Scientist: The target is an ExsA-like N-terminal regulatory domain-containing protein from Pseudomonadota.

Target sequence: MAMTLEVLPAALYSMRNVKPVLADDGSSILHKTLETNLENKAIYIATPLIVYIKQGKQIIRDYDRVANVVDENHLIFLSKGVYTVSDYVTGSDIFEAVLLFFDDKLIAK

Starting Fv, each chain numbered sequentially: VH: EVQLQQSGPELVKPGASVKISCKASGYDFTEFNMNWMKQSPEKSLEWIGEIDPKDGETTDNQKFKAKATLTVDKSSSTAYMQLKSLTSEDSAVYYCARWIFDYWGQGTSVTVSS VL: DIVLTQSPASLAVSLGQRATISCRASESSGKKIIIVIQWYQQKPGQPPKVLIYANDKLKSGVPARFSGSGSGTDFSLNIHPVEEDDIAMYFCQQMTQLPFTFGGGTKLEIK

This is the structural model for those sequences.
């Protein structure tokens, strides 16, 4: 049971269910899998993140409780901030997502 | 909407125990951990611990491990904190707050006097 | 434990001026821990109310005259312009390492 804000991407590099795919200066691509649901994990996103859901479903709530549902084969962009994340195994035996972290300067308005 | 309603003030004698309740409404009680905090007049807020309402598992601040016991009753959406072996140092206002501290109860005053 | 040291302990500011409250986190030797700060306002007889989360994000419904800044171990809450309704205690809290810890508080008054 996670008791603290998990700081991403840093916390992900130590997780068994997360595999780095590619990393360079300030950017990384991580592959995450789960065989059971993860519910309401509080996270801090330290660098901008794109989440692509390959299998399953993710519900992301920002601090102000606006929930976003991200279904299979969809993506969402998350800026720096605090979120509550739930990952659900649906229809298959696995949740699978690709996480792309990148430098703020690459998202200049 | 989200509300955390705590039990009323307690006036107790040294050595007694007290059990404070925190009733949640407006959300699925089992989806979020419940935190407990102590605030005394001469100290800042202190985190006592948290409890996962799904399975009753706790994570306690070592400082309060012998003092406070956290429990939940899922059927009533209520979290409880029992304080034992009370002394004047335990006189404080106690708060419950949901996991990311986004919603707080109104506080419960505990006064320990002889 | 991460110790949060707030300064000043008490602050008197004229209406319309800027109030700045500092929160400094102790460093853990040999560890790189990213500290995430949440700021609270507390008026007498009330629970703390979140003003700023994630170091610098304004909670919905909180006036824009409140702002947060900082990184590493040094964080600040700014109130500009200060209004009479801002008379309160202010606390910082870190949320990245157990046990969760709070700053000692800063009392804001209007002079």
């Amino acid at each position: 049971m996670a008791m603290t804000l998990e700081v991403l991407p840093a916390a992900l590099y130590s997780m068994r269910n997360v595999k780095p795919v590619l990393a360079d200066d300030g950017s990384s691509i991580l592959h995450k899998t789960l065989e059971t649901n993860l519910e309401n994990k509080a996270i801090y996103i330290a660098t901008p993140l794109i989440v692509y859901i390959k299998q399953g479903k993710q519900i992301i709530r920002d601090y102000d409780r606006v929930a976003n549902v991200v279904d299979e084969n969809h993506l969402i962009f998350l800026s720096k901030g605090v979120y509550t994340v739930s990952d659900y195994v649906t229809g298959s035996d696995i949740f699978e997502a690709v996480l792309l972290f990148f430098d703020d300067k690459l998202i200049a308005k | 909407e989200v509300q955390l309603q705590q039990s009323g003030p307690e006036l107790v004698k040294p050595g007694a125990s007290v059990k404070i309740s925190c009733k949640a409404s407006g959300y699925d009680f089992t989806e979020f951990n419940m935190n407990w905090m102590k605030q005394s007049p001469e100290k800042s807020l202190e985190w006592i611990g948290e409890i996962d309402p799904k399975d009753g598992e706790t994570t306690d601040n070592q400082k309060f491990k012998a003092k406070a016991t956290l429990t939940v009753d899922k059927s009533s959406s209520t979290a409880y904190m029992q304080l034992k072996s009370l002394t004047s140092e335990d006189s404080a206002v106690y708060y419950c707050a949901r996991w990311i501290f986004d919603y707080w109860g109104q506080g419960t005053s505990v006064t320990v006097s002889s | 434990d991460i110790v949060l040291t707030q300064s000043p302990a008490s602050l008197a500011v004229s209406l319309g001026q800027r109030a700045t409250i500092s929160c400094r986190a102790s460093e853990s030797s040999g560890k790189k821990i990213i500290i995430v700060i949440q700021w609270y306002q507390q008026k007498p007889g009330q629970p703390p109310k979140v003003l700023i989360y994630a170091n610098d994000k304004l909670k919905s419904g909180v006036p824009a005259r409140f702002s947060g800044s900082g990184s590493g171990t040094d964080f600040s809450l700014n109130i500009h312009p200060v209004e009479e309704d801002d008379i309160a205690m202010y606390f910082c809290q870190q949320m990245t390492q157990l046990p969760f810890t709070f700053g000692g508080g800063t009392k804001l008054e209007i002079k």

Every structure and outcome here comes from a prediction model, with nothing measured in a lab.

What happens with VH D102W and VL A54I?

Colleague: Computed binding goes down sharply, and the model cannot place the antibody reliably. VH D102 forms a salt bridge with target R65, which tryptophan cannot replace. VL A54 nestles against target Y44, G81 and V82, where isoleucine may be too bulky. Either mutation could be responsible.

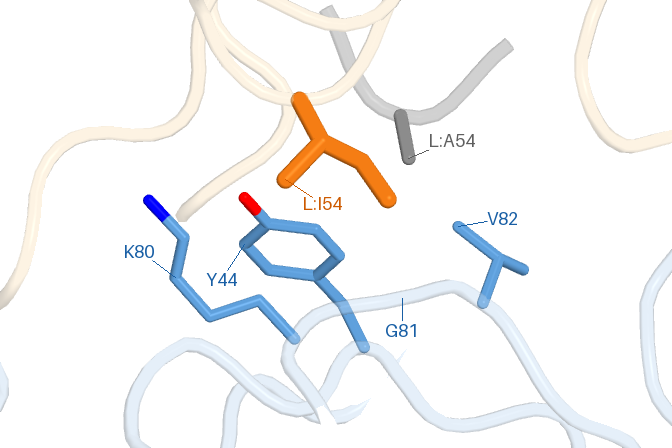
VL A54I beside target Y44, K80, G81 and V82, with the old side chain gray, the new one orange and the target blue. Each close-up shows one of several predicted models, with close polar atoms joined by dashes; the description keeps to bonds found in a majority of the models.

Scientist: What about VL L58F with VL M95P?

Colleague: That is a predicted loss. VL L58 has no stable contact, and phenylalanine only grazes target D64. Proline at VL 95 keeps the backbone hydrogen bond and packing with target L5. New hydrogen bonds appear elsewhere while VH W99 shifts from target A42 to Y63, so the contacts offer no clear explanation.

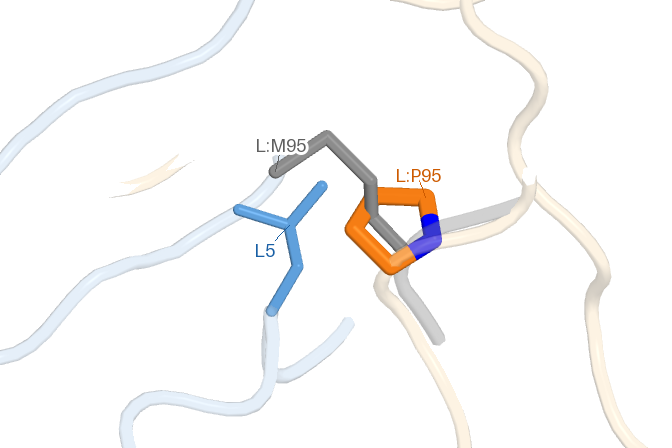
VL M95P beside target L5.

Scientist: And VL Q38N with VL Y53I?

Colleague: The design is far less likely to bind, by the model, and has no dependable pose. Both original residues lie against target Y63: VL Q38 hydrogen-bonds to it, and the framework residue VL Y53 also reaches target V82. Shortening the amide and removing the ring probably undermines that arrangement.

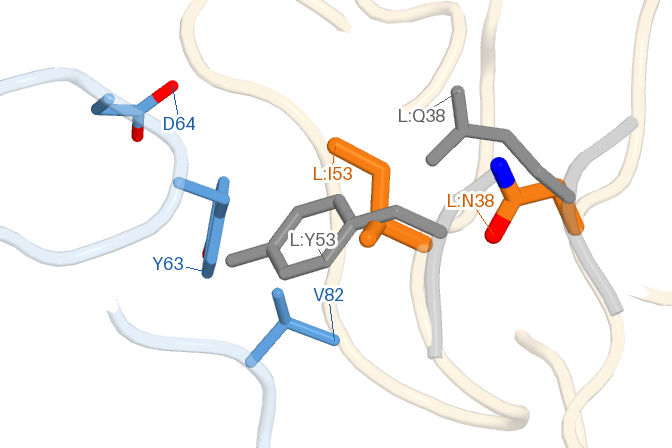
VL Y53I and Q38N near target Y63, D64 and V82.

Scientist: Suppose VL Y53W comes with VL I34Y?

Colleague: Predicted affinity falls steeply, leaving the binding position uncertain. VL I34 rests on target V7, and VL Y53 on target Y63 and V82. Both replacements are larger and could crowd these contacts. Keeping an aromatic ring at VL 53 is not enough in this pairing.

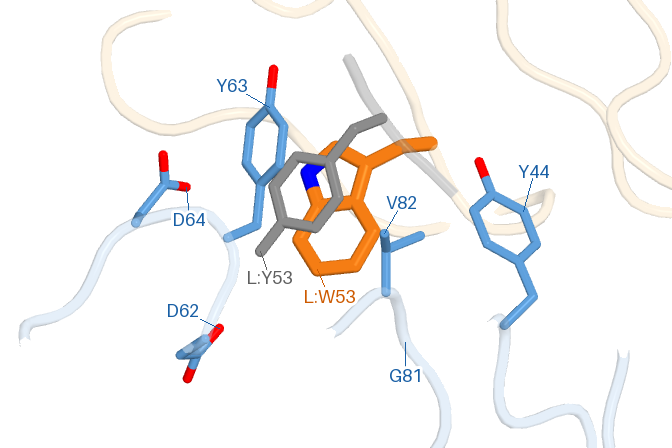
VL Y53W near target Y44, Y63, D64 and V82.

Scientist: How do VH E50R and VL A54M fare?

Colleague: They give a large predicted loss, with no trustworthy complex. VH E50 sits against target M3, and arginine both lengthens it and reverses its charge. Methionine may overfill the space VL A54 occupies by target Y44 and G81, though the two effects cannot be separated.

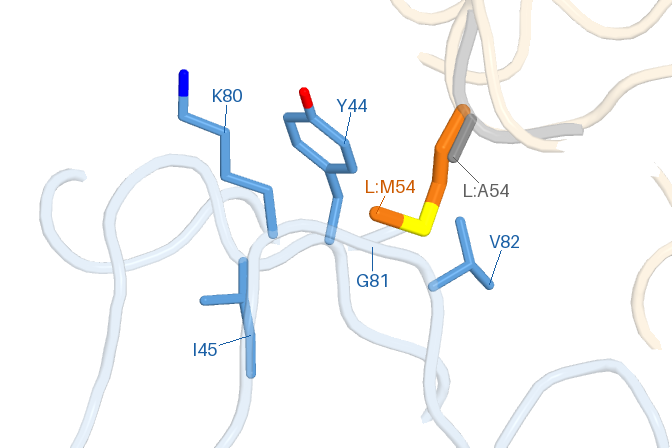
VL A54M laid onto the parent's pose, near target Y44, K80, G81 and V82.

Scientist: Next, VH F32H and VL Y53V?

Colleague: This design is far inferior by the score, and its pose is unresolved. In the parent, VH F32 touches target N40. Histidine is smaller and more polar there, while valine offers target Y63 and V82 less surface than tyrosine does. Either change may weaken the packing.

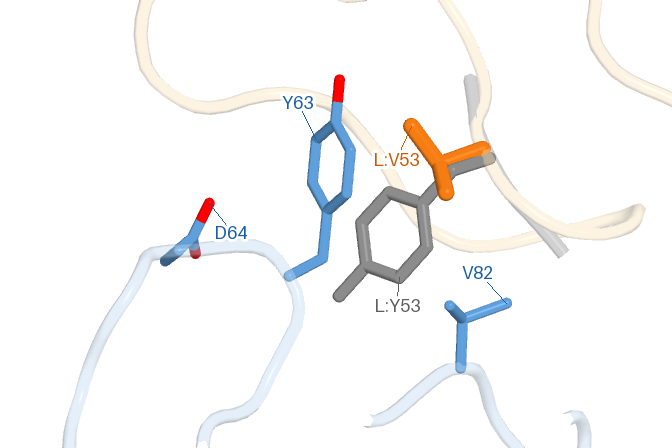
VL Y53V near target Y63, D64 and V82.

Scientist: What do VH W99S and VL T96V do?

Colleague: Computed binding goes up greatly, and this becomes the parent. In CDR-H3, tryptophan lies against target A42, whereas serine touches target M3. VL 96 only brushes target T4, L5 and V7 with either side chain. VH N33 gains a hydrogen bond to the backbone of target M1, while VH K54 loses its salt bridge to target E39. Less bulk might help the target's N-terminus settle, but neither mutation can take sole credit.

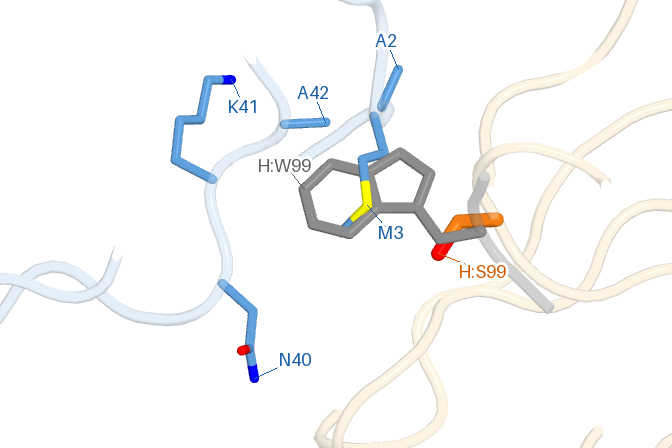
VH W99S near target A2, M3, N40 and A42.

Scientist: From that parent, VL Y53E and VL S60G?

Colleague: Predicted affinity falls a long way, and no convincing pose remains. Glycine lacks the hydroxyl that VL S60 can offer to target D64. Glutamate replaces the ring against target Y63 and V82 with a negative charge, probably a poor match for that largely hydrophobic patch.

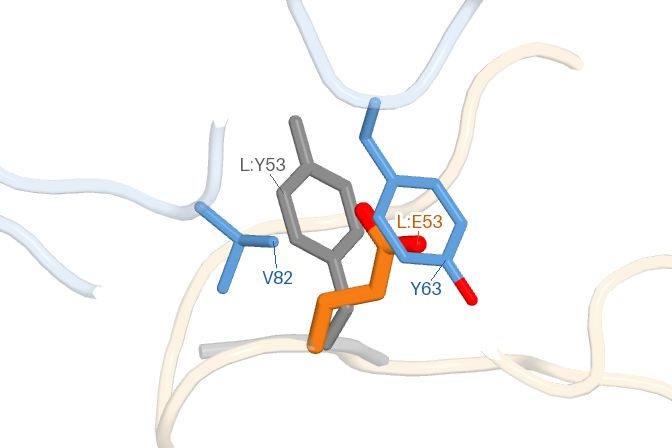
VL Y53E laid onto the parent's pose, beside target Y63 and V82.

Scientist: How about VL M95L with VL V96D?

Colleague: By the model, it is much less likely to bind, and cannot be positioned with confidence. VL M95 packs against target L5, and their backbones hydrogen-bond. Leucine is a conservative replacement, whereas aspartate puts a charge near hydrophobic target L5 and V7. That makes aspartate the likelier cause, though it is not tested alone.

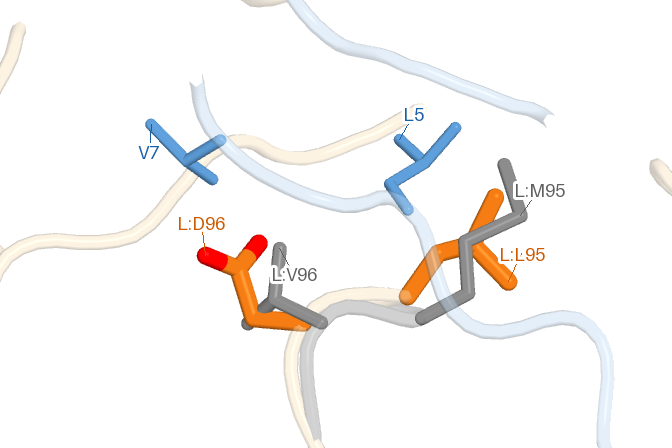
VL M95L and V96D laid onto the parent's pose, near target L5 and V7.

Scientist: And VH T59S with VL M95F?

Colleague: Computed binding goes down. VH T59 rests on target A2, and serine, lacking the methyl group, hardly reaches it. Phenylalanine preserves both interactions with target L5. New contacts, including a salt bridge from VL D56 to target K80, do not compensate. The weaker contact at A2 or the rigid ring could be the cost.

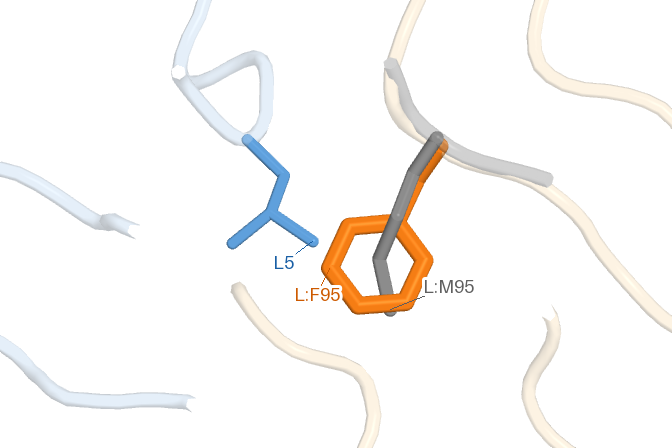
VL M95F beside target L5.

Scientist: What comes of VH F32D and VH S99W?

Colleague: Predicted affinity is about level, so the parent stays. VH F32 lies against target R65 in this parent, and aspartate turns that into a salt bridge. VH D102 also gains one with R65. Tryptophan extends beyond target M3 to T4, L5 and A42, and makes a backbone hydrogen bond with R65. However, target Y63 loses its backbone hydrogen bond with VH I100 and its packing with VL V50, so gains and losses may cancel.

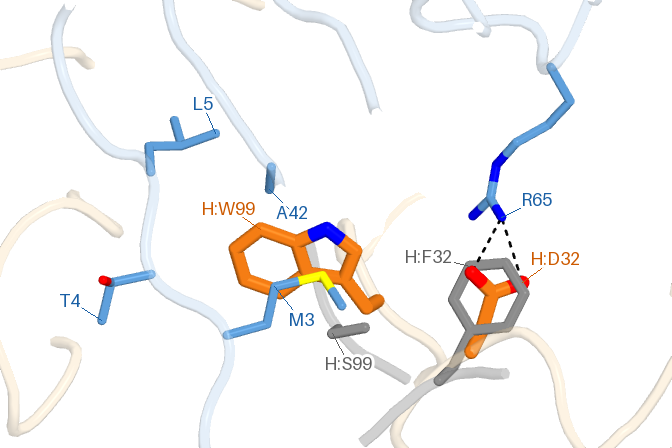
VH S99W and F32D with target M3, T4, L5, A42 and R65.

Scientist: What about VL A54V and VL L98F?

Colleague: The predicted loss is large, with no reliable placement. VL A54 fits against target Y44 and G81, and VL L98 against target A2 and T4. Both mutations add bulk. Isoleucine, methionine and valine at VL 54 all accompany steep losses, which suggests a tight space, although each comes with a second mutation.

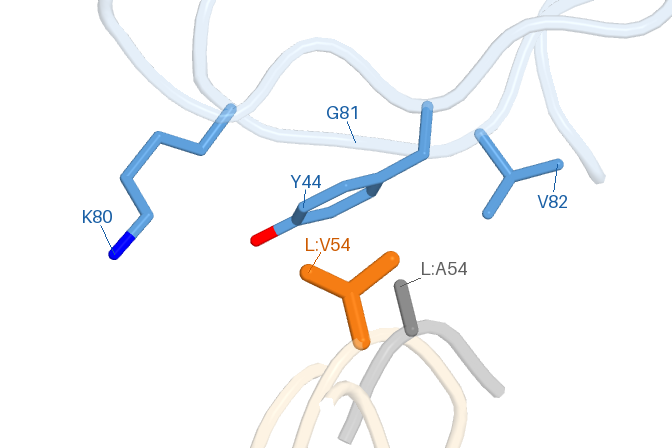
VL A54V near target Y44, K80, G81 and V82.

Scientist: And VH D28T together with VH F32D?

Colleague: This is superior by the score and becomes the parent. VH 28 has no lasting target contact before or after. VH D32 again replaces packing on target R65 with a salt bridge. Nearby, VH R98 gains packing against R65, and backbone hydrogen bonds form between VH S99 and R65 and between VH E31 and target N40. Charge pairing plausibly helps, with the restored tryptophan perhaps masking it earlier, but VH D28T could also contribute.

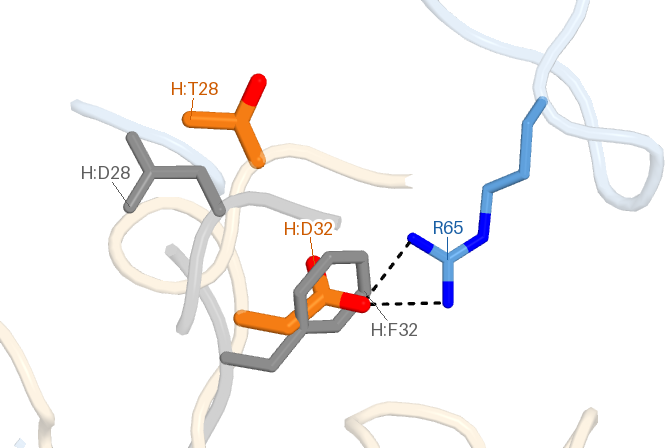
VH F32D and D28T with target R65.

Scientist: On that parent, VL I34M and VL Y53V?

Colleague: Predicted affinity falls, though the pose survives. Methionine reaches past target V7 to Y44 and A46. Valine still touches target Y63 and V82, but VL V50 loses contact with Y63. Every design replacing VL Y53 is inferior by the score, so I suspect the missing tyrosine outweighs methionine's extra reach.

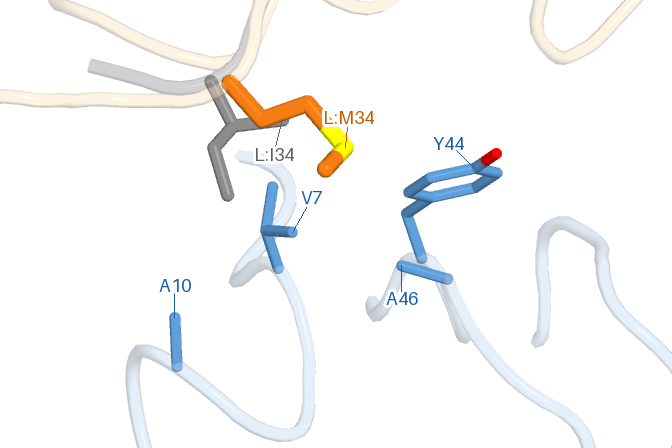
VL I34M with target V7, A10, Y44 and A46.

Scientist: What about VH N33H with VL M95L?

Colleague: Computed binding is essentially unchanged, and the parent is kept. Histidine retains the hydrogen bond to the backbone of target M1 and adds packing on M3. Leucine keeps both interactions with target L5. VH K54 regains its salt bridge with target E39, while VH E31 loses its bond to target N40. Leucine seems tolerated here, which adds to the suspicion on VL V96D earlier.

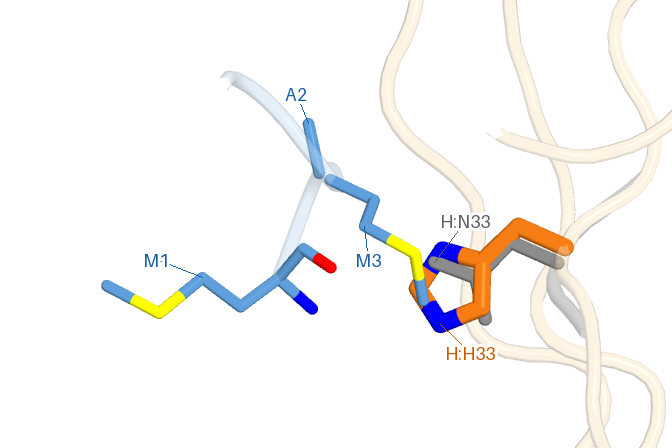
VH N33H beside target M1, A2 and M3.

Scientist: Which design is best overall?

Colleague: The one carrying VH D28T, F32D and W99S with VL T96V. By the model, it is far more likely to bind than the start, and its interface is confidently predicted.

Final sequences: VH: EVQLQQSGPELVKPGASVKISCKASGYTFTEDNMNWMKQSPEKSLEWIGEIDPKDGETTDNQKFKAKATLTVDKSSSTAYMQLKSLTSEDSAVYYCARSIFDYWGQGTSVTVSS VL: DIVLTQSPASLAVSLGQRATISCRASESSGKKIIIVIQWYQQKPGQPPKVLIYANDKLKSGVPARFSGSGSGTDFSLNIHPVEEDDIAMYFCQQMVQLPFTFGGGTKLEIK

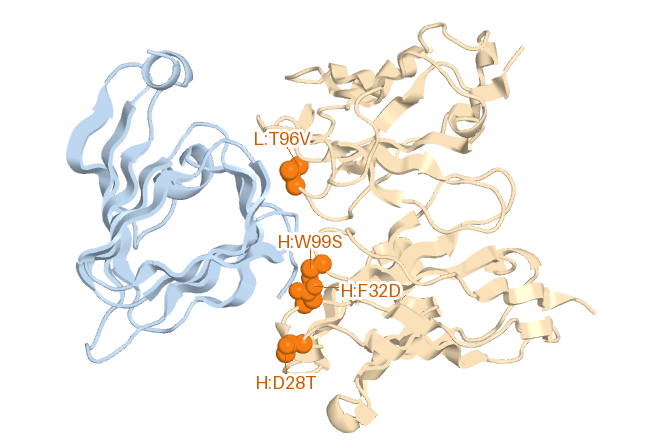
The whole final complex, with the target pale blue, the binder pale orange and side chains that differ from the start as orange spheres.

Scientist: So what does this target want from a binder?

Colleague: The predictions favor surrounding target Y63 with tyrosine at VL 53, glutamine at VL 38 and hydrophobic support from VL V50 and VH I100. The neighbouring charges take complementary partners: VH D32 and D102 for target R65, and VL K59, helped by the hydroxyl of VL S60, for target D64.

Along the target's N-terminus, they favor backbone hydrogen bonds, from VH N33 to M1, VH E50 to M3 and VL M95 to L5, with close packing from VH T59 and VL L98. Small serine at VH 99 and uncharged valine at VL 96 do well together, and alanine suits VL 54, against target Y44 and G81.

With the caveat that mutations always come in pairs, the predictions argue against enlarging VL A54, replacing VL Y53, putting a negative charge at VL 96, or gaining contacts elsewhere at the expense of target Y63.